The target is a GPW/gp25 family protein from an uncultured Rikenella species: MSSKTITQIVRLGRKTLEESIRDNIRTILLTSRGEVPFRPRFGLGAERLLGGGMQSLDIAYEVADQLSRYEKRIKVRQVVTTEPEPGRREVAIHYEILSTTELQTLTISNQ

The starting design was a 66-residue minibinder: MRRLLRLLRRAYRVRLRRRDGRRRFAAFNFDSAEEAEEAVEEALSRGLFVVSFTIRGRPYVAIPVR

In silico complex, binder last:
Amino acid sequence: MSSKTITQIVRLGRKTLEESIRDNIRTILLTSRGEVPFRPRFGLGAERLLGGGMQSLDIAYEVADQLSRYEKRIKVRQVVTTEPEPGRREVAIHYEILSTTELQTLTISNQ
Amino acid sequence: MRRLLRLLRRAYRVRLRRRDGRRRFAAFNFDSAEEAEEAVEEALSRGLFVVSFTIRGRPYVAIPVR
Repeated sequence: MSSKTITQIVRLGRKTLEESIRDNIRTILLTSRGEVPFRPRFGLGAERLLGGGMQSLDIAYEVADQLSRYEKRIKVRQVVTTEPEPGRREVAIHYEILSTTELQTLTISNQ
Repeated sequence: MRRLLRLLRRAYRVRLRRRDGRRRFAAFNFDSAEEAEEAVEEALSRGLFVVSFTIRGRPYVAIPVR
């Protein structure tokens, strides 16, 4: 029995809609382009998102573009980028879940 | 929109363009975080996508334009 099979069995637990959306957003933004066969545009990648080489507006554009393509259950309202310390970037995504109108925030950072 | 325009007139405007066909943004810096937060709230109330960031401690708010 492989470790992937054990992990899949453990992940059979039920996720809430909110958890499912947060998990998908993380997957989209942290997957590097080229990792998904036949979807060369899928993903942004941790280095591009958090590595400091992209300007704040370019990050926001890429986040909004990726989420509009691959997570259609939300409306992205705001993207906030900060760099509290040199080399440490945080990106906060404020979004609305369309079916419930609930507002959520997901923050992604490098430590 | 009239309240948003009053807030933006008090800000220094920096227009950012993308030549690759991506959405353009108008970015505005503000003297205080309070003014920037007011602009964010007003823009969000109008359904606009908002980008917030700081450069050298100065707050910026960007909204899409044509």

The site comprised a target helix, including Leu57 and Tyr61, and a neighbouring strand from Lys75 to Thr81. The binder's second strand paired with that strand through backbone hydrogen bonds from Val50 and Ser52. Binder Phe49, Val51 and Phe53 supplied nonpolar packing, while Arg18 and Arg22 formed salt bridges with target Asp58 and Glu62.

All structures and binding outcomes here were computed, and none was measured. Each trial mutated the binder and was compared with the incumbent, the best design up to that point.

## Trial 1: Phe49→Leu + Ser52→Glu

Phe49, in the loop before the pairing strand, lay against target Ala64 and Val76 through Val79. Ser52 hydrogen-bonded to the target's Gln78 and to the backbone of its Val79 and Thr81. The predicted effect was strongly negative, and no reliable pose emerged. Losing the aromatic ring or crowding the strand with a carboxylate could each have been responsible.

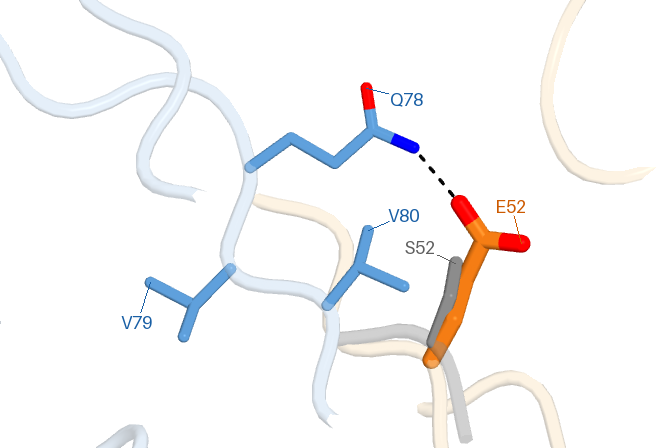
Ser52→Glu is shown near target Gln78, Val79 and Val80, with the old side chain gray, the new one orange and target residues blue. Dashes in these pictures mark polar contacts in a single prediction; the text goes by what most predictions agree on, which may be fewer bonds.

## Trial 2: Asn29→Arg + Val65→Ala

Neither Asn29, in the first strand, nor Val65, near the C-terminus, had a steady target contact. The pair was predicted to improve binding and became the incumbent. The new residues also stayed off the target, and binder Arg22 lost its salt bridge to target Glu62, so the contacts do not explain the gain.

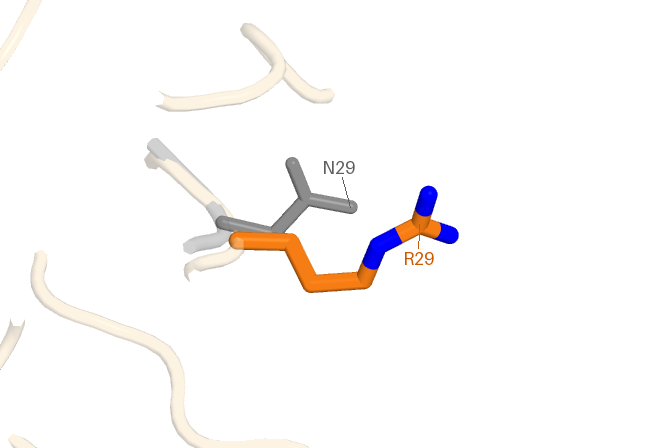
Asn29→Arg is shown, with no target residue close enough to draw.

## Trial 3: Ser52→Met + Phe53→Lys

Ser52 held its hydrogen bonds along the target strand, and Phe53 rested on target Ser56. The variant was expected to be a much weaker binder. It could not be placed with confidence. Methionine cannot replace serine's hydroxyl, and lysine brought charge to a nonpolar position; either may have disturbed the pairing.

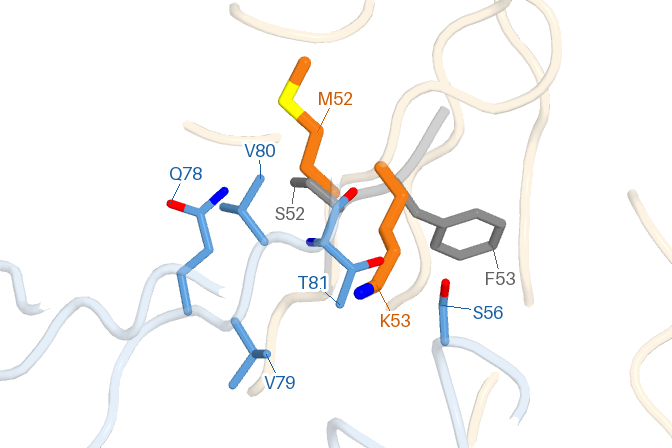
Ser52→Met + Phe53→Lys is laid onto the earlier pose, beside target Ser56 and Gln78 through Thr81.

## Trial 4: Ser52→Val + Pro59→Glu

Ser52 engaged target Gln78 through Thr81, whereas Pro59, in the third strand, had no lasting contact. The modelled interface deteriorated sharply. Val52 kept the backbone bonds and the packing on target Val80 but lost the bond to Gln78. That suggests the hydroxyl mattered, although Glu59, still off the target, might have affected the fold.

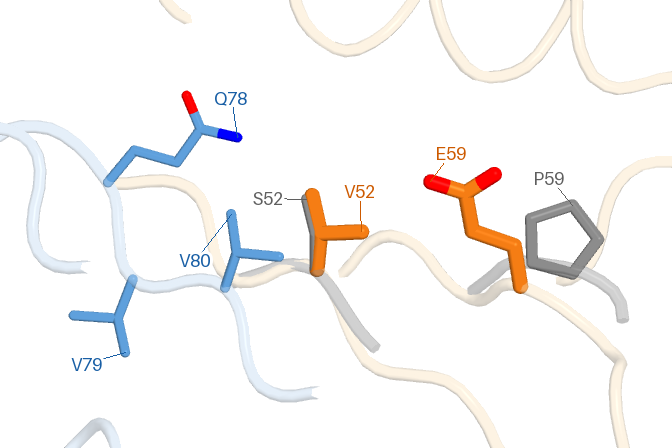
Ser52→Val + Pro59→Glu is shown with target Gln78, Val79 and Val80.

## Trial 5: Arg18→Lys + Leu44→Val

Arg18 reached from a loop to form a salt bridge with target Asp58, and Leu44, in the second helix, leaned on target Arg77 and Gln78. These mutations were predicted to impair binding severely, leaving no dependable pose. Both preserved chemical class but shortened the side chain, so lost reach is a plausible cause.

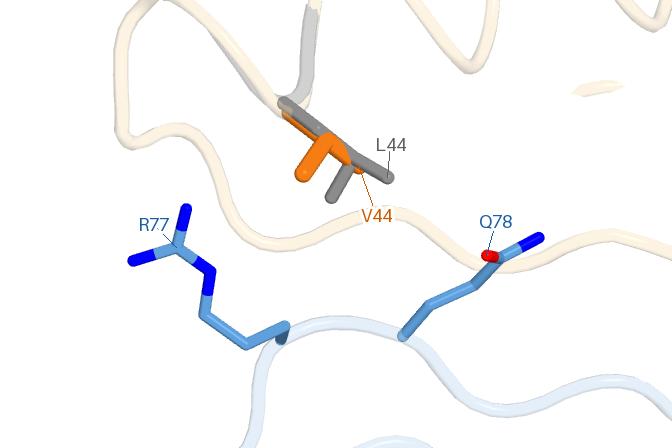
Leu44→Val is shown beside target Arg77 and Gln78.

## Trial 6: Asp20→Arg + Ala26→Ser

Asp20, in a loop, touched target Tyr61; Ala26, in the first strand, had no steady partner. The predicted effect was positive, and both were carried forward. Neither new residue made a stable contact. Removing a negative charge near the acidic target helix may have helped, but that mutation was not tested alone.

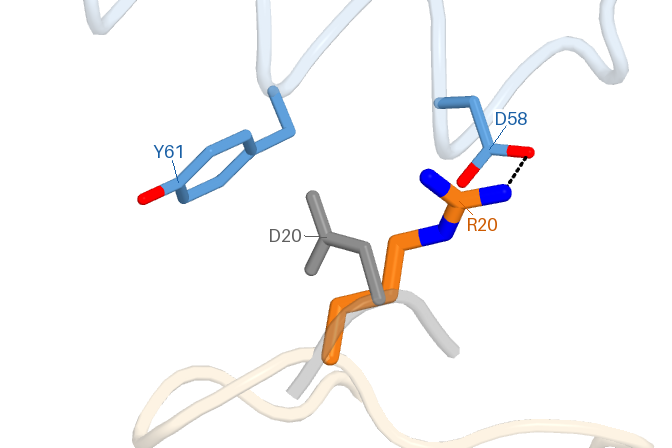
Asp20→Arg is shown with target Asp58 and Tyr61.

## Trial 7: Arg23→Lys + Ala62→Lys

Loop residue Arg23 had no consistent target contact, and Ala62, in the third strand, just grazed target Leu57. A far weaker binder was expected, and its placement was uncertain. The likelier culprit was Lys62, which put a long, charged side chain where a methyl group had faced a hydrophobic residue.

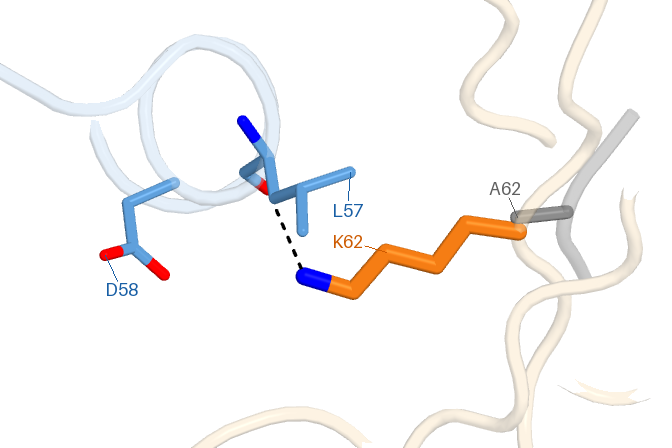
Ala62→Lys is shown near target Leu57 and Asp58.

## Trial 8: Arg20→Glu + Phe49→Ile

Arg20 had no steady contact, while Phe49 spanned target Ala64 and Val76 through Val79. The modelled interface became much worse. Ile49 only brushed target Val76 and Arg77, although binder Phe25 gained packing on target Tyr61. A branched side chain probably could not fill the ring's place. Glu20 made no stable contact but restored a negative charge to the loop.

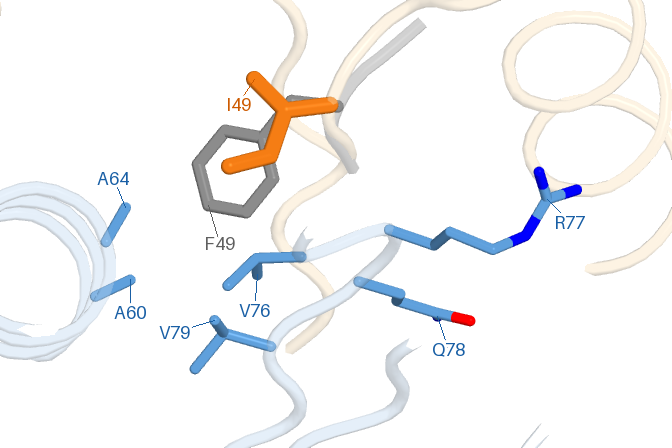
Phe49→Ile is shown among target Ala60, Ala64 and Val76 through Val79.

## Trial 9: Leu44→Tyr + Leu48→Phe

Leu44 lay against target Arg77, which loop residue Leu48 touched only lightly. Binding was predicted to suffer greatly, and no convincing pose was found. Two aromatic rings may have been too bulky beside the target strand. Together with trial 5, this hinted that position 44 suited leucine's intermediate size.

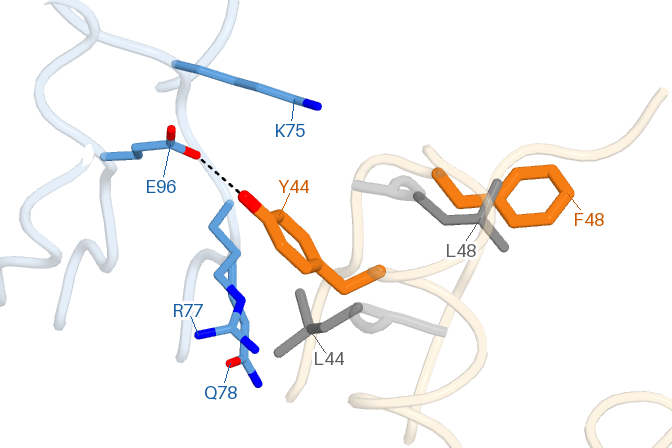
Leu44→Tyr + Leu48→Phe is shown with target Lys75, Arg77, Gln78 and Glu96.

## Trial 10: Val40→Gln + Val51→Ile

Val40, in the second helix, grazed target Gln78, and Val51 sat against target Leu57 and Ala60. The predicted effect was negative. Yet Ile51 kept both partners, Gln40 hydrogen-bonded to target Gln78, and binder Arg19 and Leu44 gained contacts. These additions do not explain the decline, though isoleucine's extra carbon may have strained a close fit.

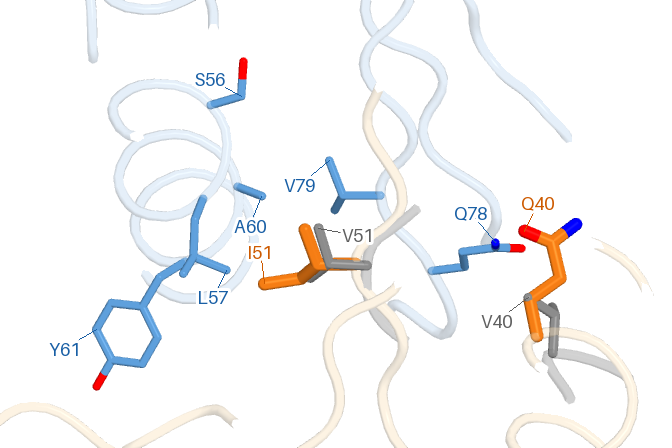
Val40→Gln + Val51→Ile is shown with target Leu57, Ala60, Tyr61 and Gln78.

## Trial 11: Phe49→Tyr + Val50→Arg

Phe49 lay between the target's helix and strand, and Val50 made backbone bonds to target Arg77 and Val79 while packing on Gln78. The variant was expected to bind far more weakly and had no trustworthy pose. Tyrosine's hydroxyl may have lacked room, or Arg50 may have been repelled by target Arg77.

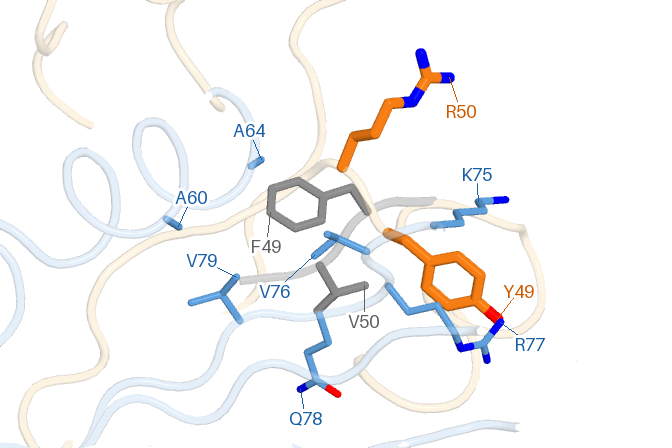
Phe49→Tyr + Val50→Arg is laid onto the earlier pose, with target Ala60, Ala64 and Lys75 through Val79.

## Trial 12: Phe25→Val + Phe49→Pro

Phe25, in the first strand, contacted target Leu57, and Phe49 covered the patch around target Ala64 and Val76. The modelled interface deteriorated greatly. The pose shifted: Pro49 only skimmed target Val76 and Arg77, and binder Val51 left target Leu57. Val25 touched target Leu57 and Tyr61, and binder Arg18 gained salt bridges to target Asp58 and Glu62, but these apparently could not offset the lost packing.

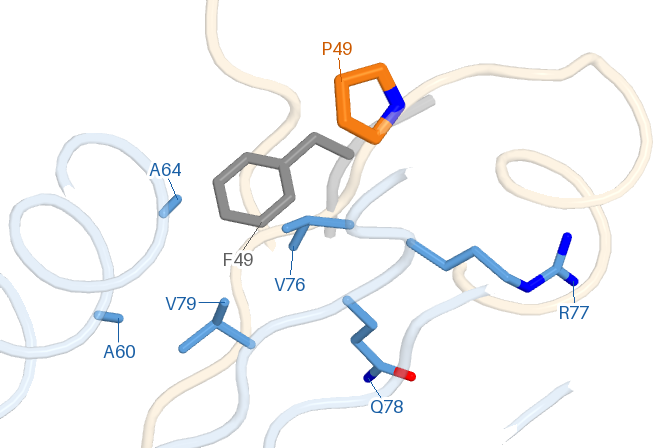
Phe49→Pro is shown among target Ala60, Ala64 and Val76 through Val79.

## Trial 13: Phe49→Tyr + Val51→Leu

Phe49 and Val51 together faced the target helix, at Ala64 and at Leu57 and Ala60 respectively. The pair was predicted to impair binding heavily, with no reliable placement. Both replacements were larger, and overfilling the space between the target's helix and strand could have pushed the binder away.

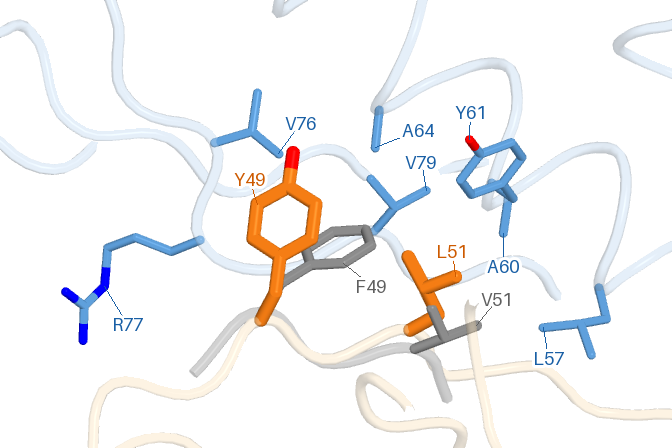
Phe49→Tyr + Val51→Leu is shown with target Leu57, Ala60, Ala64, Val76 and Val79.

## Trial 14: Phe49→Glu + Val50→Asp

Phe49 occupied its largely nonpolar patch, and Val50 began the pairing with target Arg77 and Val79. The predicted effect was very unfavourable, and the pose was unresolved. Despite the nearby target Arg77, burying carboxylates here would probably be costly, and aspartate is also a poor strand former.

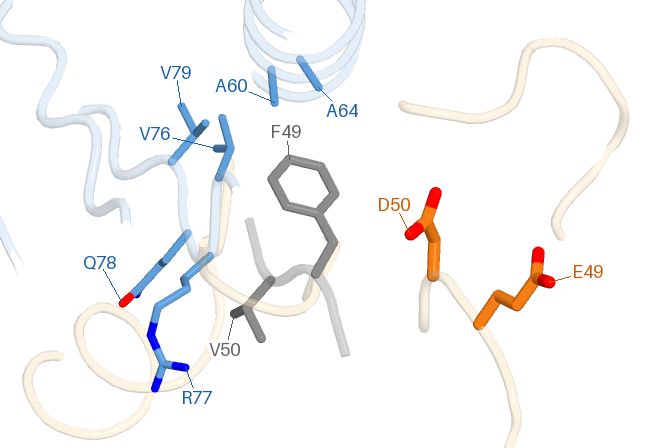
Phe49→Glu + Val50→Asp is laid onto the earlier pose, with target Ala60, Ala64 and Val76 through Val79.

## Trial 15: Val40→Thr + Arg46→Glu

Both sites were in the second helix, where Val40 lightly touched target Gln78 and Arg46 had no steady partner. This variant was expected to be a stronger binder and became the incumbent. Thr40 kept the light touch and Glu46 stayed off the target, so no new contact accounted for the gain. An effect on the binder's own helix or charge balance was possible.

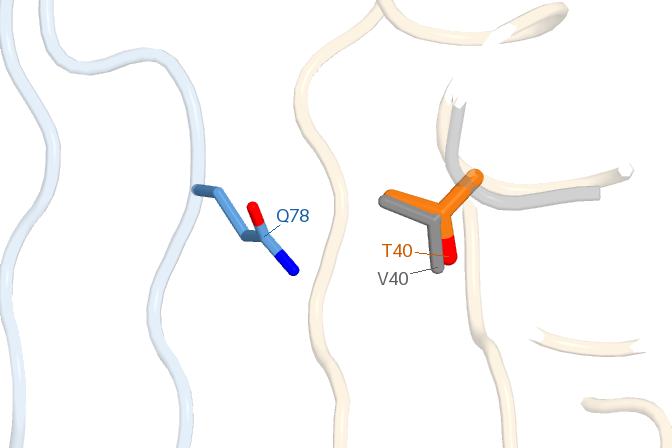
Val40→Thr is shown beside target Gln78.

## Trial 16: Gly47→Tyr + Val51→Tyr

Gly47, in the loop after that helix, grazed target Lys75, while Val51 met target Leu57 and Ala60. The predicted effect was strongly negative, with no credible pose. Tyr51 may have been too large, consistent with the isoleucine and leucine variants. Replacing glycine could also have strained the loop leading to Phe49.

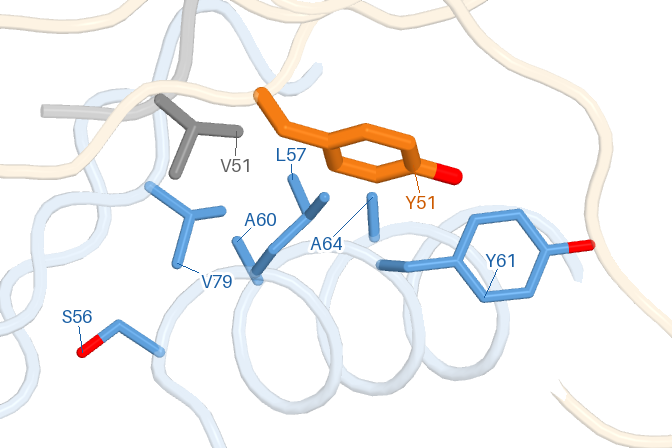
Val51→Tyr is shown among target Leu57, Ala60, Tyr61, Ala64 and Val79.

## Trial 17: Phe25→Leu + Phe53→Ala

Both rings rested on target Leu57, and Phe53 also touched target Ser56. The modelled interface improved, and the pair was carried forward. Leu25 packed against target Tyr61, while Ala53 only brushed target Ser56, Leu57 and Thr81. Binder Leu16 and Val51 lost target Leu57, but Thr54 gained a backbone bond to target Thr81, Ile55 reached target Gly53, and Leu44 added target Gln78. Removing bulk may have let the strands pair further along their length.

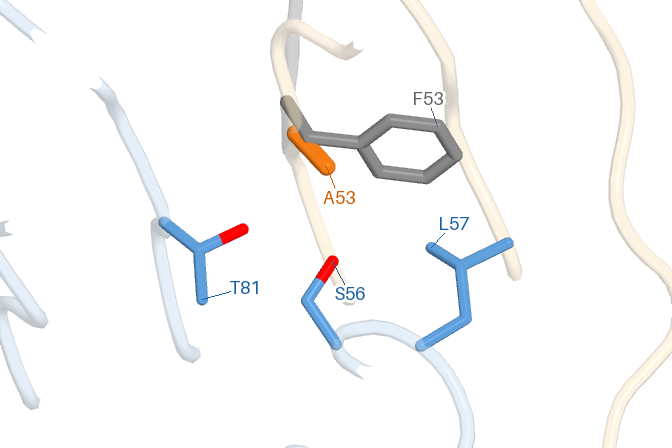
Phe53→Ala is shown with target Ser56, Leu57 and Thr81.

## Trial 18: Arg24→Lys + Phe49→Val

Loop residue Arg24 now lay on target Tyr61 and formed a salt bridge with Glu62; Phe49 contacted target Ala64, Val76, Gln78 and Val79. A much weaker binder was predicted. Lys24 held no steady contact, Val49 merely skimmed target Lys75 through Arg77, and binder Ser52 lost its hold on target Gln78 and Val80. Binder Leu16 regained target Leu57, and Arg19 paired with target Glu62 but approached the like-charged target Arg48. Both mutations probably removed useful anchoring.

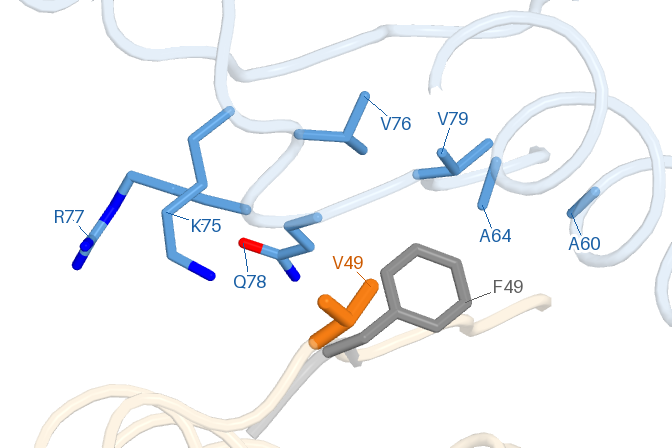
Phe49→Val is shown with target Ala60, Ala64 and Lys75 through Val79.

## The final design

The best design came from trial 17 and also carried the mutations of trials 2, 6 and 15: MRRLLRLLRRAYRVRLRRRRGRRRLSAFRFDSAEEAEEATEEALSEGLFVVSATIRGRPYVAIPAR

It was predicted to bind far better than the starting design, with a confidently modelled interface.

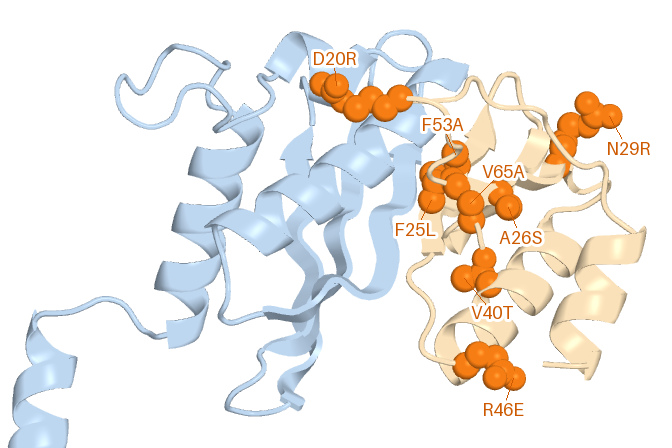
The final complex is shown with the target pale blue, the binder pale orange and side chains that differ from the start as orange spheres.

The predictions favor a binder that pairs its backbone with target Arg77, Val79 and Thr81 through positions 50, 52 and 54. Along this stretch they favor phenylalanine at 49 against target Ala64, Val76 and Val79, compact valines at 50 and 51, and serine at 52 to hydrogen-bond with target Gln78. Alanine sufficed at 53, with binder Ile55 and Tyr60 packing around target Met54. On the flanks, the preferred model placed Leu44 against target Arg77 and Gln78, Leu25 against target Tyr61, and Arg24 against target Tyr61 and Glu62.

The predictions argue against replacing Phe49 or Ser52, enlarging Val51, resizing Leu44, or introducing charge at 49 through 53 or at 62. Because every trial combined two mutations, these preferences remain inferences, best supported at 49, 51 and 52, where several different replacements all accompanied weaker predicted binding.